Scientist: A tyrosine at the end of a helix stands out in this site, with several binder side chains gathered around it. It belongs to our target, a bacterial YbjN domain-containing protein.

The target sequence is: MSVFEAVTNFFKQDNWHIEKHEDETAFYTNFGGEHGQWRCYGETRESPAQFVFYSLCPIHIPELKRQDISEFLTRANFDLVIGNFEFDLEDGEIRFKTSIDVEGSHLDFNLIKRLVYTNAVMMDQYLPGITAVAYGAVTPLEAIAKIENEV

The starting minibinder, 93 residues long, is: GLTVFEQIKQWLEEGEVDQDDDKALAKKSGMSIDDIATYLEQLYYAFVRIEKDDDADEKFEAVHKSLKEEFGDEVGELFYKILEKVYELLKSQ

Predicted structure:
């Protein structure tokens, strides 16, 4: 079974609607969390065998706030066990990335499920902080404290 | 039940937030209704978190200014007007 097949079979079994790229290496889907909804992008490679999944932040970051957002994301990333935020300073796009290289091994259903759901849960958890810093004049330190201390 | 996104989208499609401003925002911004609803939902959650702060009024004004900086004065102003009405509608539920 190809990496692409294994991954897309997970999404079908877990009842996600996916839109496949015609070359069968990538797909789009959507996730709805507690704090919004957003597009997700998945990409696979067969040699080496790899899977990358992205939650795409639903808002773009204003240029004047990109330094504050960079500090916020740096603070968020520091304590994350799996995955990390990526920020394109040129266009203001944020994404959360999880990925695995399984060359010489196998990518089973439970590994795919955990990579996908850890990804979506982290975006959902941090999205209110992203918006508050980008638009609401909340400092990066204040926003991180609210998110990481609300548990 | 409808999610916050679905509720906002439905109101925008039906002109129920502010009839003329709903249409004007989409036309002048060039944004789809889905994109506008996405931003409004995120900004609503920001308002909900900000409303609890001692300096909430200053932060609401910061959102207003941020929208004008991002989208321009005219579109940003429309966005903020609609956001305020969406916020009040959602709070009343």
């Amino acid at each position: 079974m190809s990496v692409f097949e294994a991954v897309t079979n997970f999404f079908k079994q877990d009842n996600w609607h996916i839109e496949k790229h015609e070359d069968e290496t990538a797909f789009y889907t959507n996730f709805g969390g507690e704090h919004g909804q957003w597009r997700c992008y998945g990409e696979t490679r067969e040699s080496p065998a790899q899977f990358v999944f992205y939650s795409l932040c639903p808002i773009h970051i204003p240029e004047l706030k990109r330094q504050d957002i960079s500090e916020f994301l740096t603070r968020a990333n520091f304590d994350l066990v799996i995955g990390n935020f990526e920020f394109d300073l040129e266009d203001g796009e944020i994404r959360f990335k999880t990925s695995i290289d399984v060359e010489g091994s196998h990518l089973d259903f439970n590994l795919i499920k955990r990579l996908v759901y850890t990804n979506a849960v982290m975006m959902d958890q941090y999205l209110p902080g992203i918006t508050a810093v980008a638009y609401g004049a909340v400092t990066p330190l204040e926003a991180i404290a609210k998110i990481e201390n609300e548990v | 039940g409808l999610t916050v996104f679905e509720q906002i989208k439905q109101w925008l499609e039906e002109g129920e937030v502010d009839q003329d401003d709903d249409k004007a925002l989409a036309k002048k911004s060039g944004m789809s209704i889905d994109d506008i609803a996405t931003y409004l939902e995120q900004l609503y959650y920001a308002f909900v978190r900000i409303e609890k702060d001692d300096d909430a009024d200053e932060k609401f004004e910061a959102v207003h200014k941020s929208l004008k900086e991002e989208f321009g004065d005219e579109v940003g102003e429309l966005f903020y007007k609609i956001l305020e009405k969406v916020y009040e509608l959602l709070k009343s539920q």

Colleague: That is target Y135, and the binder meets it and its surroundings mainly through helices 3 and 4. Every structure and binding effect we discuss comes from a prediction model, and none from laboratory measurement.

Scientist: Each round edits the current lead, our best binder so far. What verdict would you give Q42D?

Colleague: Unfavourable; predicted binding drops sharply. Binder Q42, on helix 3, hydrogen-bonds to the backbone of target H35 and nestles against target P58, I59 and L127. With aspartate, the binder cannot be placed reliably, so there are no new contacts to trust. A shorter, charged side chain probably suits that greasy recess poorly. We keep the starting design.

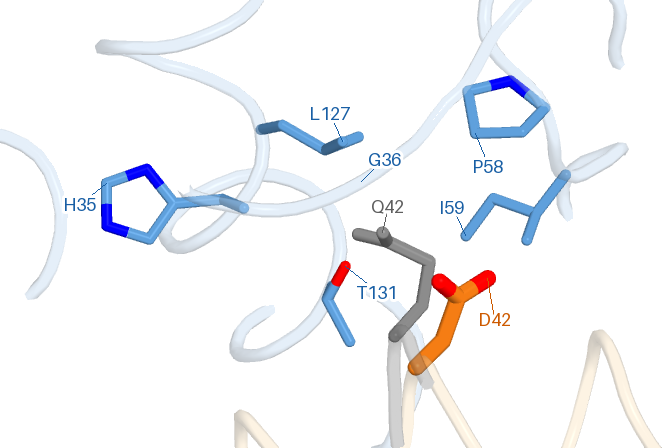
Q42D is shown with target H35, P58, I59 and L127, with the old side chain gray, the new one orange and target residues blue. Here and below, any dashes link polar atoms that lie close in one sampled model; the description keeps to bonds found in a majority of the models.

Scientist: Is V63K harmful or helpful to the complex?

Colleague: Very harmful, by prediction, so valine stays. Binder V63, on helix 4, makes a backbone-to-backbone hydrogen bond with target Y135. Lysine has the same backbone, yet the variant has no dependable bound arrangement. I infer that a long, charged side chain is hard to accommodate where the chains come so close.

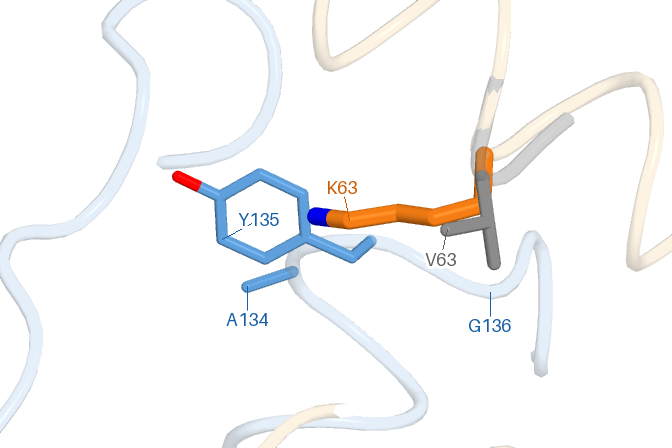
V63K is laid onto the earlier design's pose beside target A134, Y135 and G136.

Scientist: True or false: Y45F would cost the binder some of its binding.

Colleague: False; it gains predicted binding and becomes the current lead. Either ring, projecting from helix 3, rests against target H35, and binder R49 now also touches target K146. The edit removes only a hydroxyl, which may be costly to shield from water without a hydrogen-bond partner.

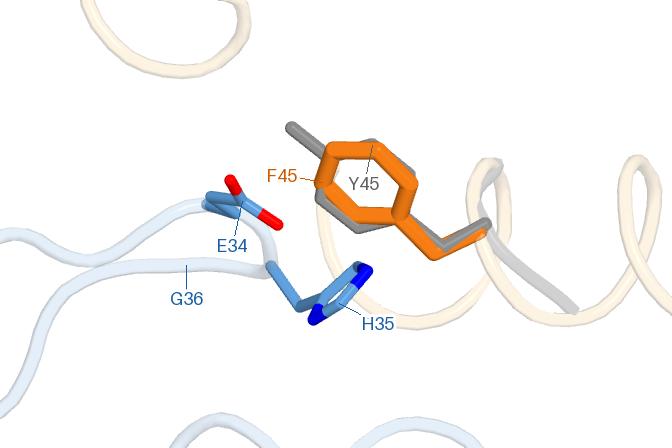
Y45F is shown beside target E34, H35 and G36.

Scientist: What is the net effect of adding D35T to the current lead?

Colleague: Essentially none is predicted, and the edit is left out. Neither aspartate nor threonine at this helix 3 position keeps a lasting contact with the target, which probably explains the indifference.

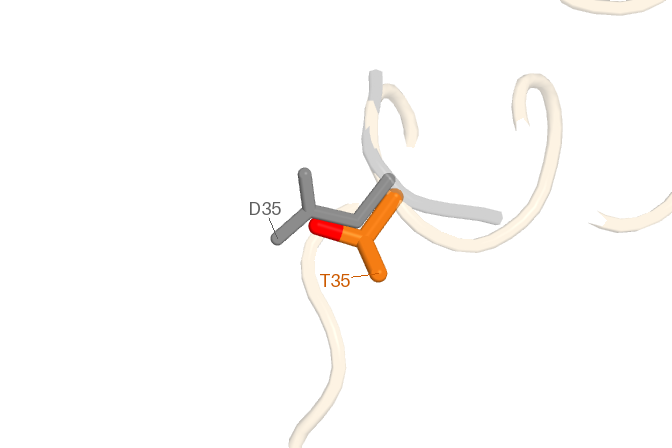
D35T is shown with no target residue near enough to draw.

Scientist: Comment on whether Y39V with E70D favours or disfavours binding.

Colleague: The pair strongly disfavours it in the model and is dropped. On helix 3, binder Y39 leans on target I59 and hydrogen-bonds to the backbone of target H60, whereas valine holds no consistent contact. On helix 4, both glutamate and aspartate at position 70 touch target P62. Binder A46 also loses target T131, and binder R49 loses its packing and backbone hydrogen bond with target K146. The disturbance spreads along helix 3, but neither edit can be blamed alone.

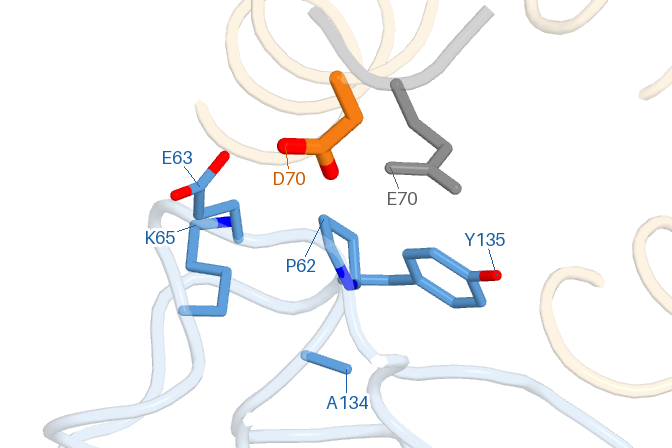
E70D is shown with target P62, E63, K65 and Y135.

Scientist: What is your verdict on Y39T with E70N?

Colleague: Favourable; predicted binding goes up, and both edits join the current lead. Binder T39 gives up the tyrosine's contacts and only grazes target Y135, while binder N70 stays against target P62. Binder K59 and V63 gain contact with target A137, although binder E41 loses its packing on target G36 and binder R49 lets go of target K146.

So the tyrosine is dispensable in this combination. Threonine's polarity or the removal of a charge at position 70 might distinguish this pair from the previous one, but the contacts don't settle it.

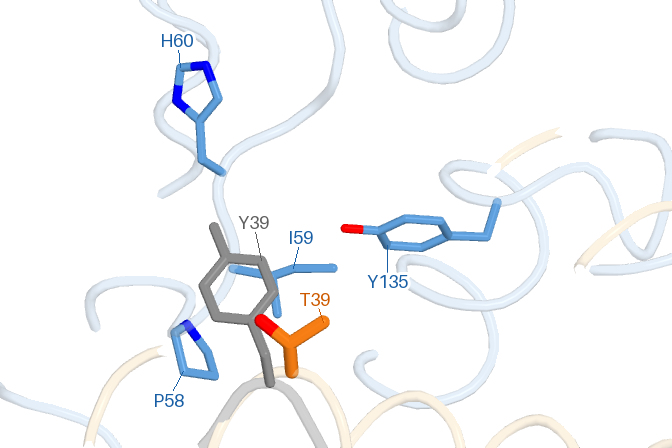
Y39T is shown with target P58, I59, H60 and Y135.

Scientist: Is R49F harmful or helpful?

Colleague: Helpful, with a large predicted gain, so it enters the current lead. Binder R49, on helix 3, touches target P128 and forms a salt bridge with target E150. Phenylalanine gives up that bridge but settles among target P128, G129, A132, A143, K146 and I147, with a backbone hydrogen bond to K146. Binder I50 also reaches target A137.

The target's small glycine and alanines appear to leave a mostly nonpolar pocket between two helices. Burying a ring there is probably worth more than a salt bridge that competes with water. The gain comes even though binder D55 now lies near the like charge of target E142.

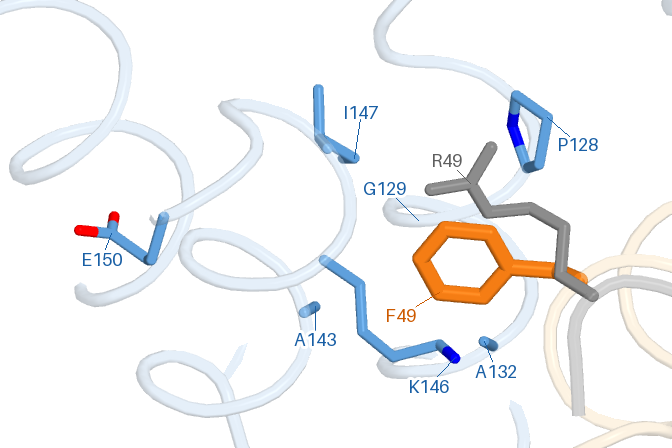
R49F is shown with target P128, G129, A132, A143, K146, I147 and E150.

Scientist: True or false: A46H would cost some binding.

Colleague: True, a great deal of predicted binding is lost, and alanine stays. Binder A46, on helix 3, fits against target T131 and A132. Histidine contacts target A132 and G136, while binder F49, one helical turn away, loses target P128, G129 and A132. The bulkier residue seems to lever the ring partly out of its pocket, and a new hydrogen bond from binder Q42 to target T131 doesn't compensate.

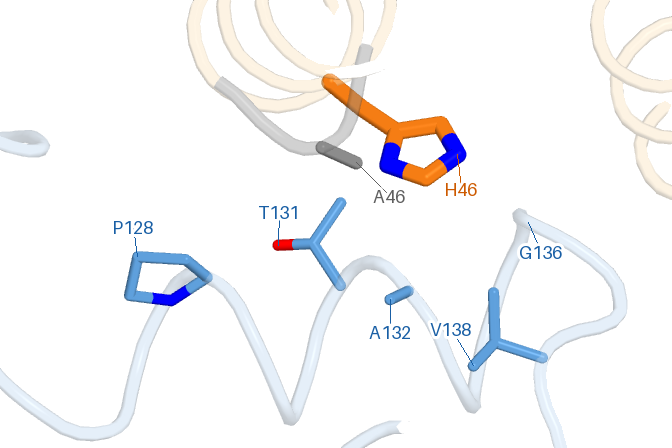
A46H is shown with target P128, T131, A132 and G136.

Scientist: What is the net effect of F49E together with L67S?

Colleague: A net loss in predicted binding, so neither is kept. Glutamate at position 49 forfeits the pocket contacts and sits near target E150, another negative charge. On helix 4, binder L67 lies against target Y135, which serine hardly reaches. Both edits remove nonpolar contact, though this round alone can't separate their effects. Binder L43 and V63 pick up contacts with target T131 and Y135, respectively.

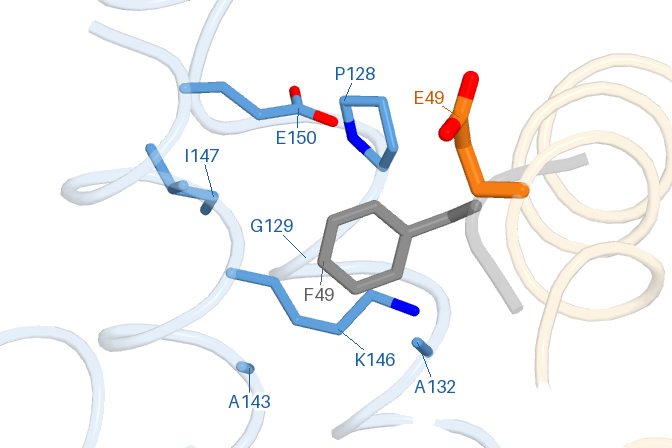
F49E is shown with target P128, A132, K146, I147 and E150.

Scientist: Does F45Y with K59R favour or disfavour binding?

Colleague: Neither, as far as the prediction goes, and the current lead stands. The ring at binder position 45 still meets target H35. On helix 4, arginine keeps the lysine's contacts with target A137 and V138 and its salt bridge with target E142, and adds a hydrogen bond to the A137 backbone. Binder D53 and D55 also no longer sit close to target E142. Since tyrosine at 45 fares worse in the earlier comparison, arginine may be offsetting it, but this pair doesn't isolate that.

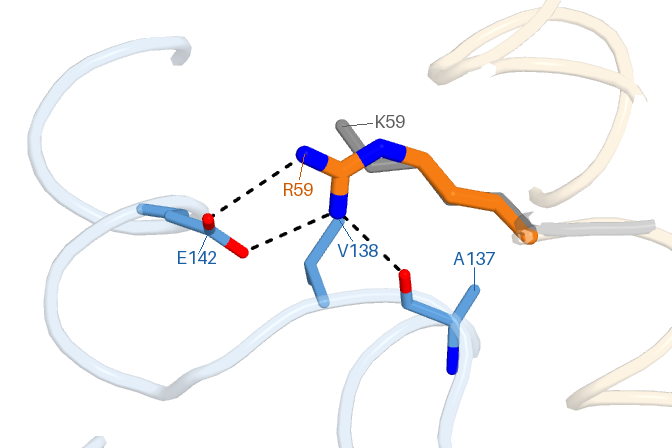
K59R is shown with target A137, V138 and E142.

Scientist: What verdict would you give F5Y?

Colleague: Neutral; predicted binding is about flat, so phenylalanine remains. Either ring reaches from helix 1 to target Q37, and the added hydroxyl seems to find neither a partner nor an obstacle.

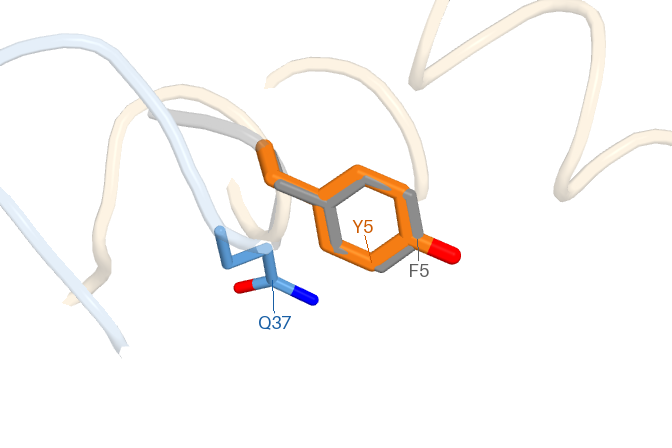
F5Y is shown beside target Q37.

Scientist: Is N70S harmful or helpful?

Colleague: Neither; it is modelled as roughly neutral, and we keep asparagine. Both residues touch target P62 from helix 4, and the neighbouring binder F71 gains contact with target Y135 without evident benefit. Either uncharged polar side chain apparently serves here.

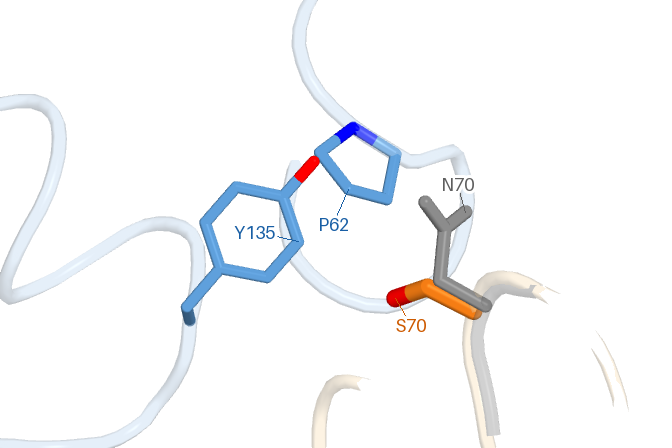
N70S is shown with target P62 and Y135.

Scientist: True or false: F45P would cost the binder some of its hold.

Colleague: True, and the predicted loss is large, so the edit is discarded. Proline trades the ring's contact with target H35 for one with target P128. Binder Q42 loses target L127 and switches its hydrogen bond from the backbone of target H35 to that of target P58, while binder T38 loses that same P58. Proline lacks the amide hydrogen that a helix relies on, so it probably distorts helix 3 as well as removing the ring.

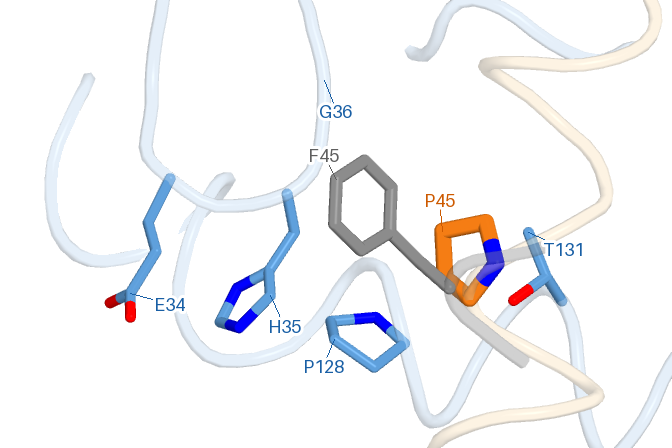
F45P is shown with target H35, P128 and T131.

Scientist: What is the net effect when the current lead takes E41Y and Q42V?

Colleague: A net loss in computed binding, so both are set aside. On helix 3, binder Y41 lies against target G36 and Q37, which the glutamate only brushes. Binder V42 keeps target P58 and T131 but loses target I59, L127 and the hydrogen bond to the backbone of target H35. Alongside Q42D, that suggests glutamine's reach and amide matter, although the tyrosine's share is unknown.

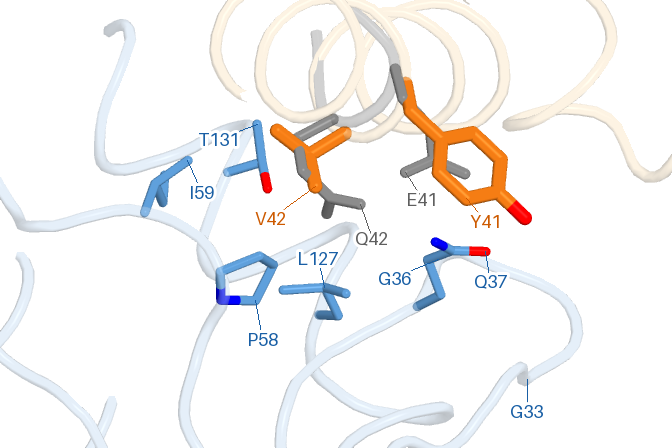
Q42V and E41Y are shown with target G36, Q37, P58, I59, L127 and T131.

Scientist: Comment on whether F49E by itself favours or disfavours binding.

Colleague: It heavily disfavours predicted binding, and phenylalanine stays. Glutamate merely skims target K146, presumably because burying a charge in the pocket is costly. Its neighbours loosen too: binder A46 loses target T131 and A132, and binder I50 loses target A137. The loss is greater than with L67S alongside, a difference the contacts don't clearly explain.

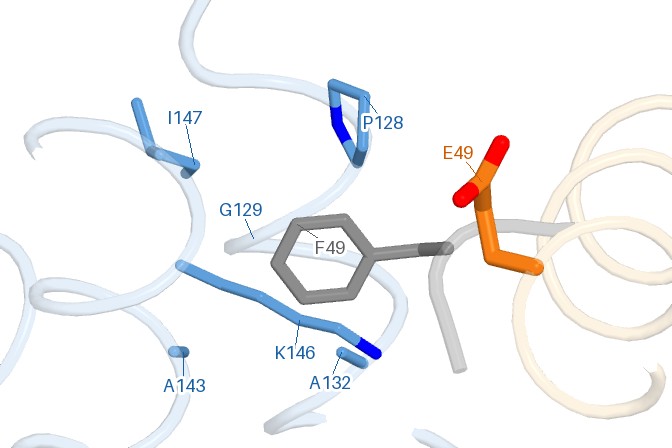
F49E is shown with target P128, G129, A132, A143, K146 and I147.

Scientist: What is your verdict on F71D?

Colleague: Neutral; expected binding hardly moves, and the current lead is unchanged. Binder F71, on helix 4, has only a glancing contact with target Y135, and aspartate has none that persists. Binder V63 shifts from target A137 to target Y135. This ring is at the margin of the interface, so it probably has little to lose.

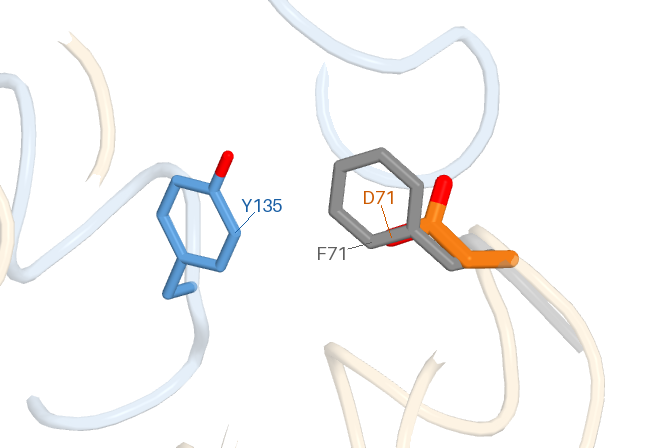
F71D is shown beside target Y135.

Scientist: Which design ranks highest overall?

Colleague: The one carrying Y39T, Y45F, R49F and E70N. It is predicted to bind far better than the start, and its interface is modelled with confidence, though whether it really binds is unknown.

Its sequence is: GLTVFEQIKQWLEEGEVDQDDDKALAKKSGMSIDDIATTLEQLYFAFVFIEKDDDADEKFEAVHKSLKENFGDEVGELFYKILEKVYELLKSQ

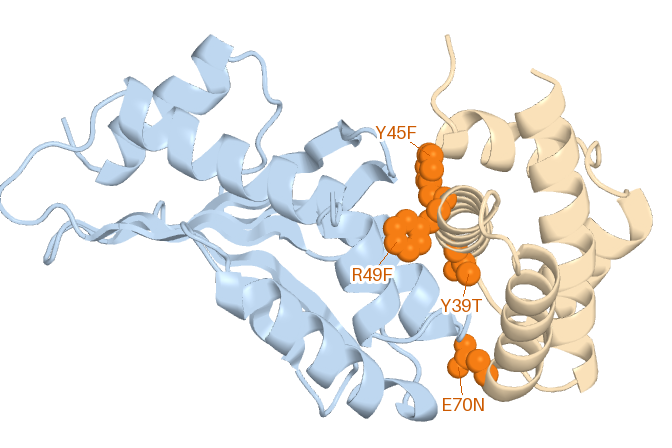
The whole final complex shows the target in pale blue and the binder in pale orange, with side chains that differ from the start as orange spheres.

Scientist: So what does this target want from a binder?

Colleague: The predictions favour an interface carried by one face of helix 3. Binder position 49 wants a large nonpolar ring, such as phenylalanine, for the pocket around target A132 and I147. Position 46 suits a small residue like alanine, which seems to let that ring seat. Position 42 suits glutamine, which reaches the backbone of target H35, and position 45 suits phenylalanine against the same histidine.

Helix 4 supplies support, with valine at 63 near target A137, a positive side chain at 59 facing target E142, and binder S66 hydrogen-bonding to the backbone of target Y135. Binder T39 and N70 are favoured as a pair, while positions 5, 35 and 71 tolerate the edits tried. The predictions argue against acidic residues at 42 or 49, bulk at 46, lysine at 63 and proline at 45.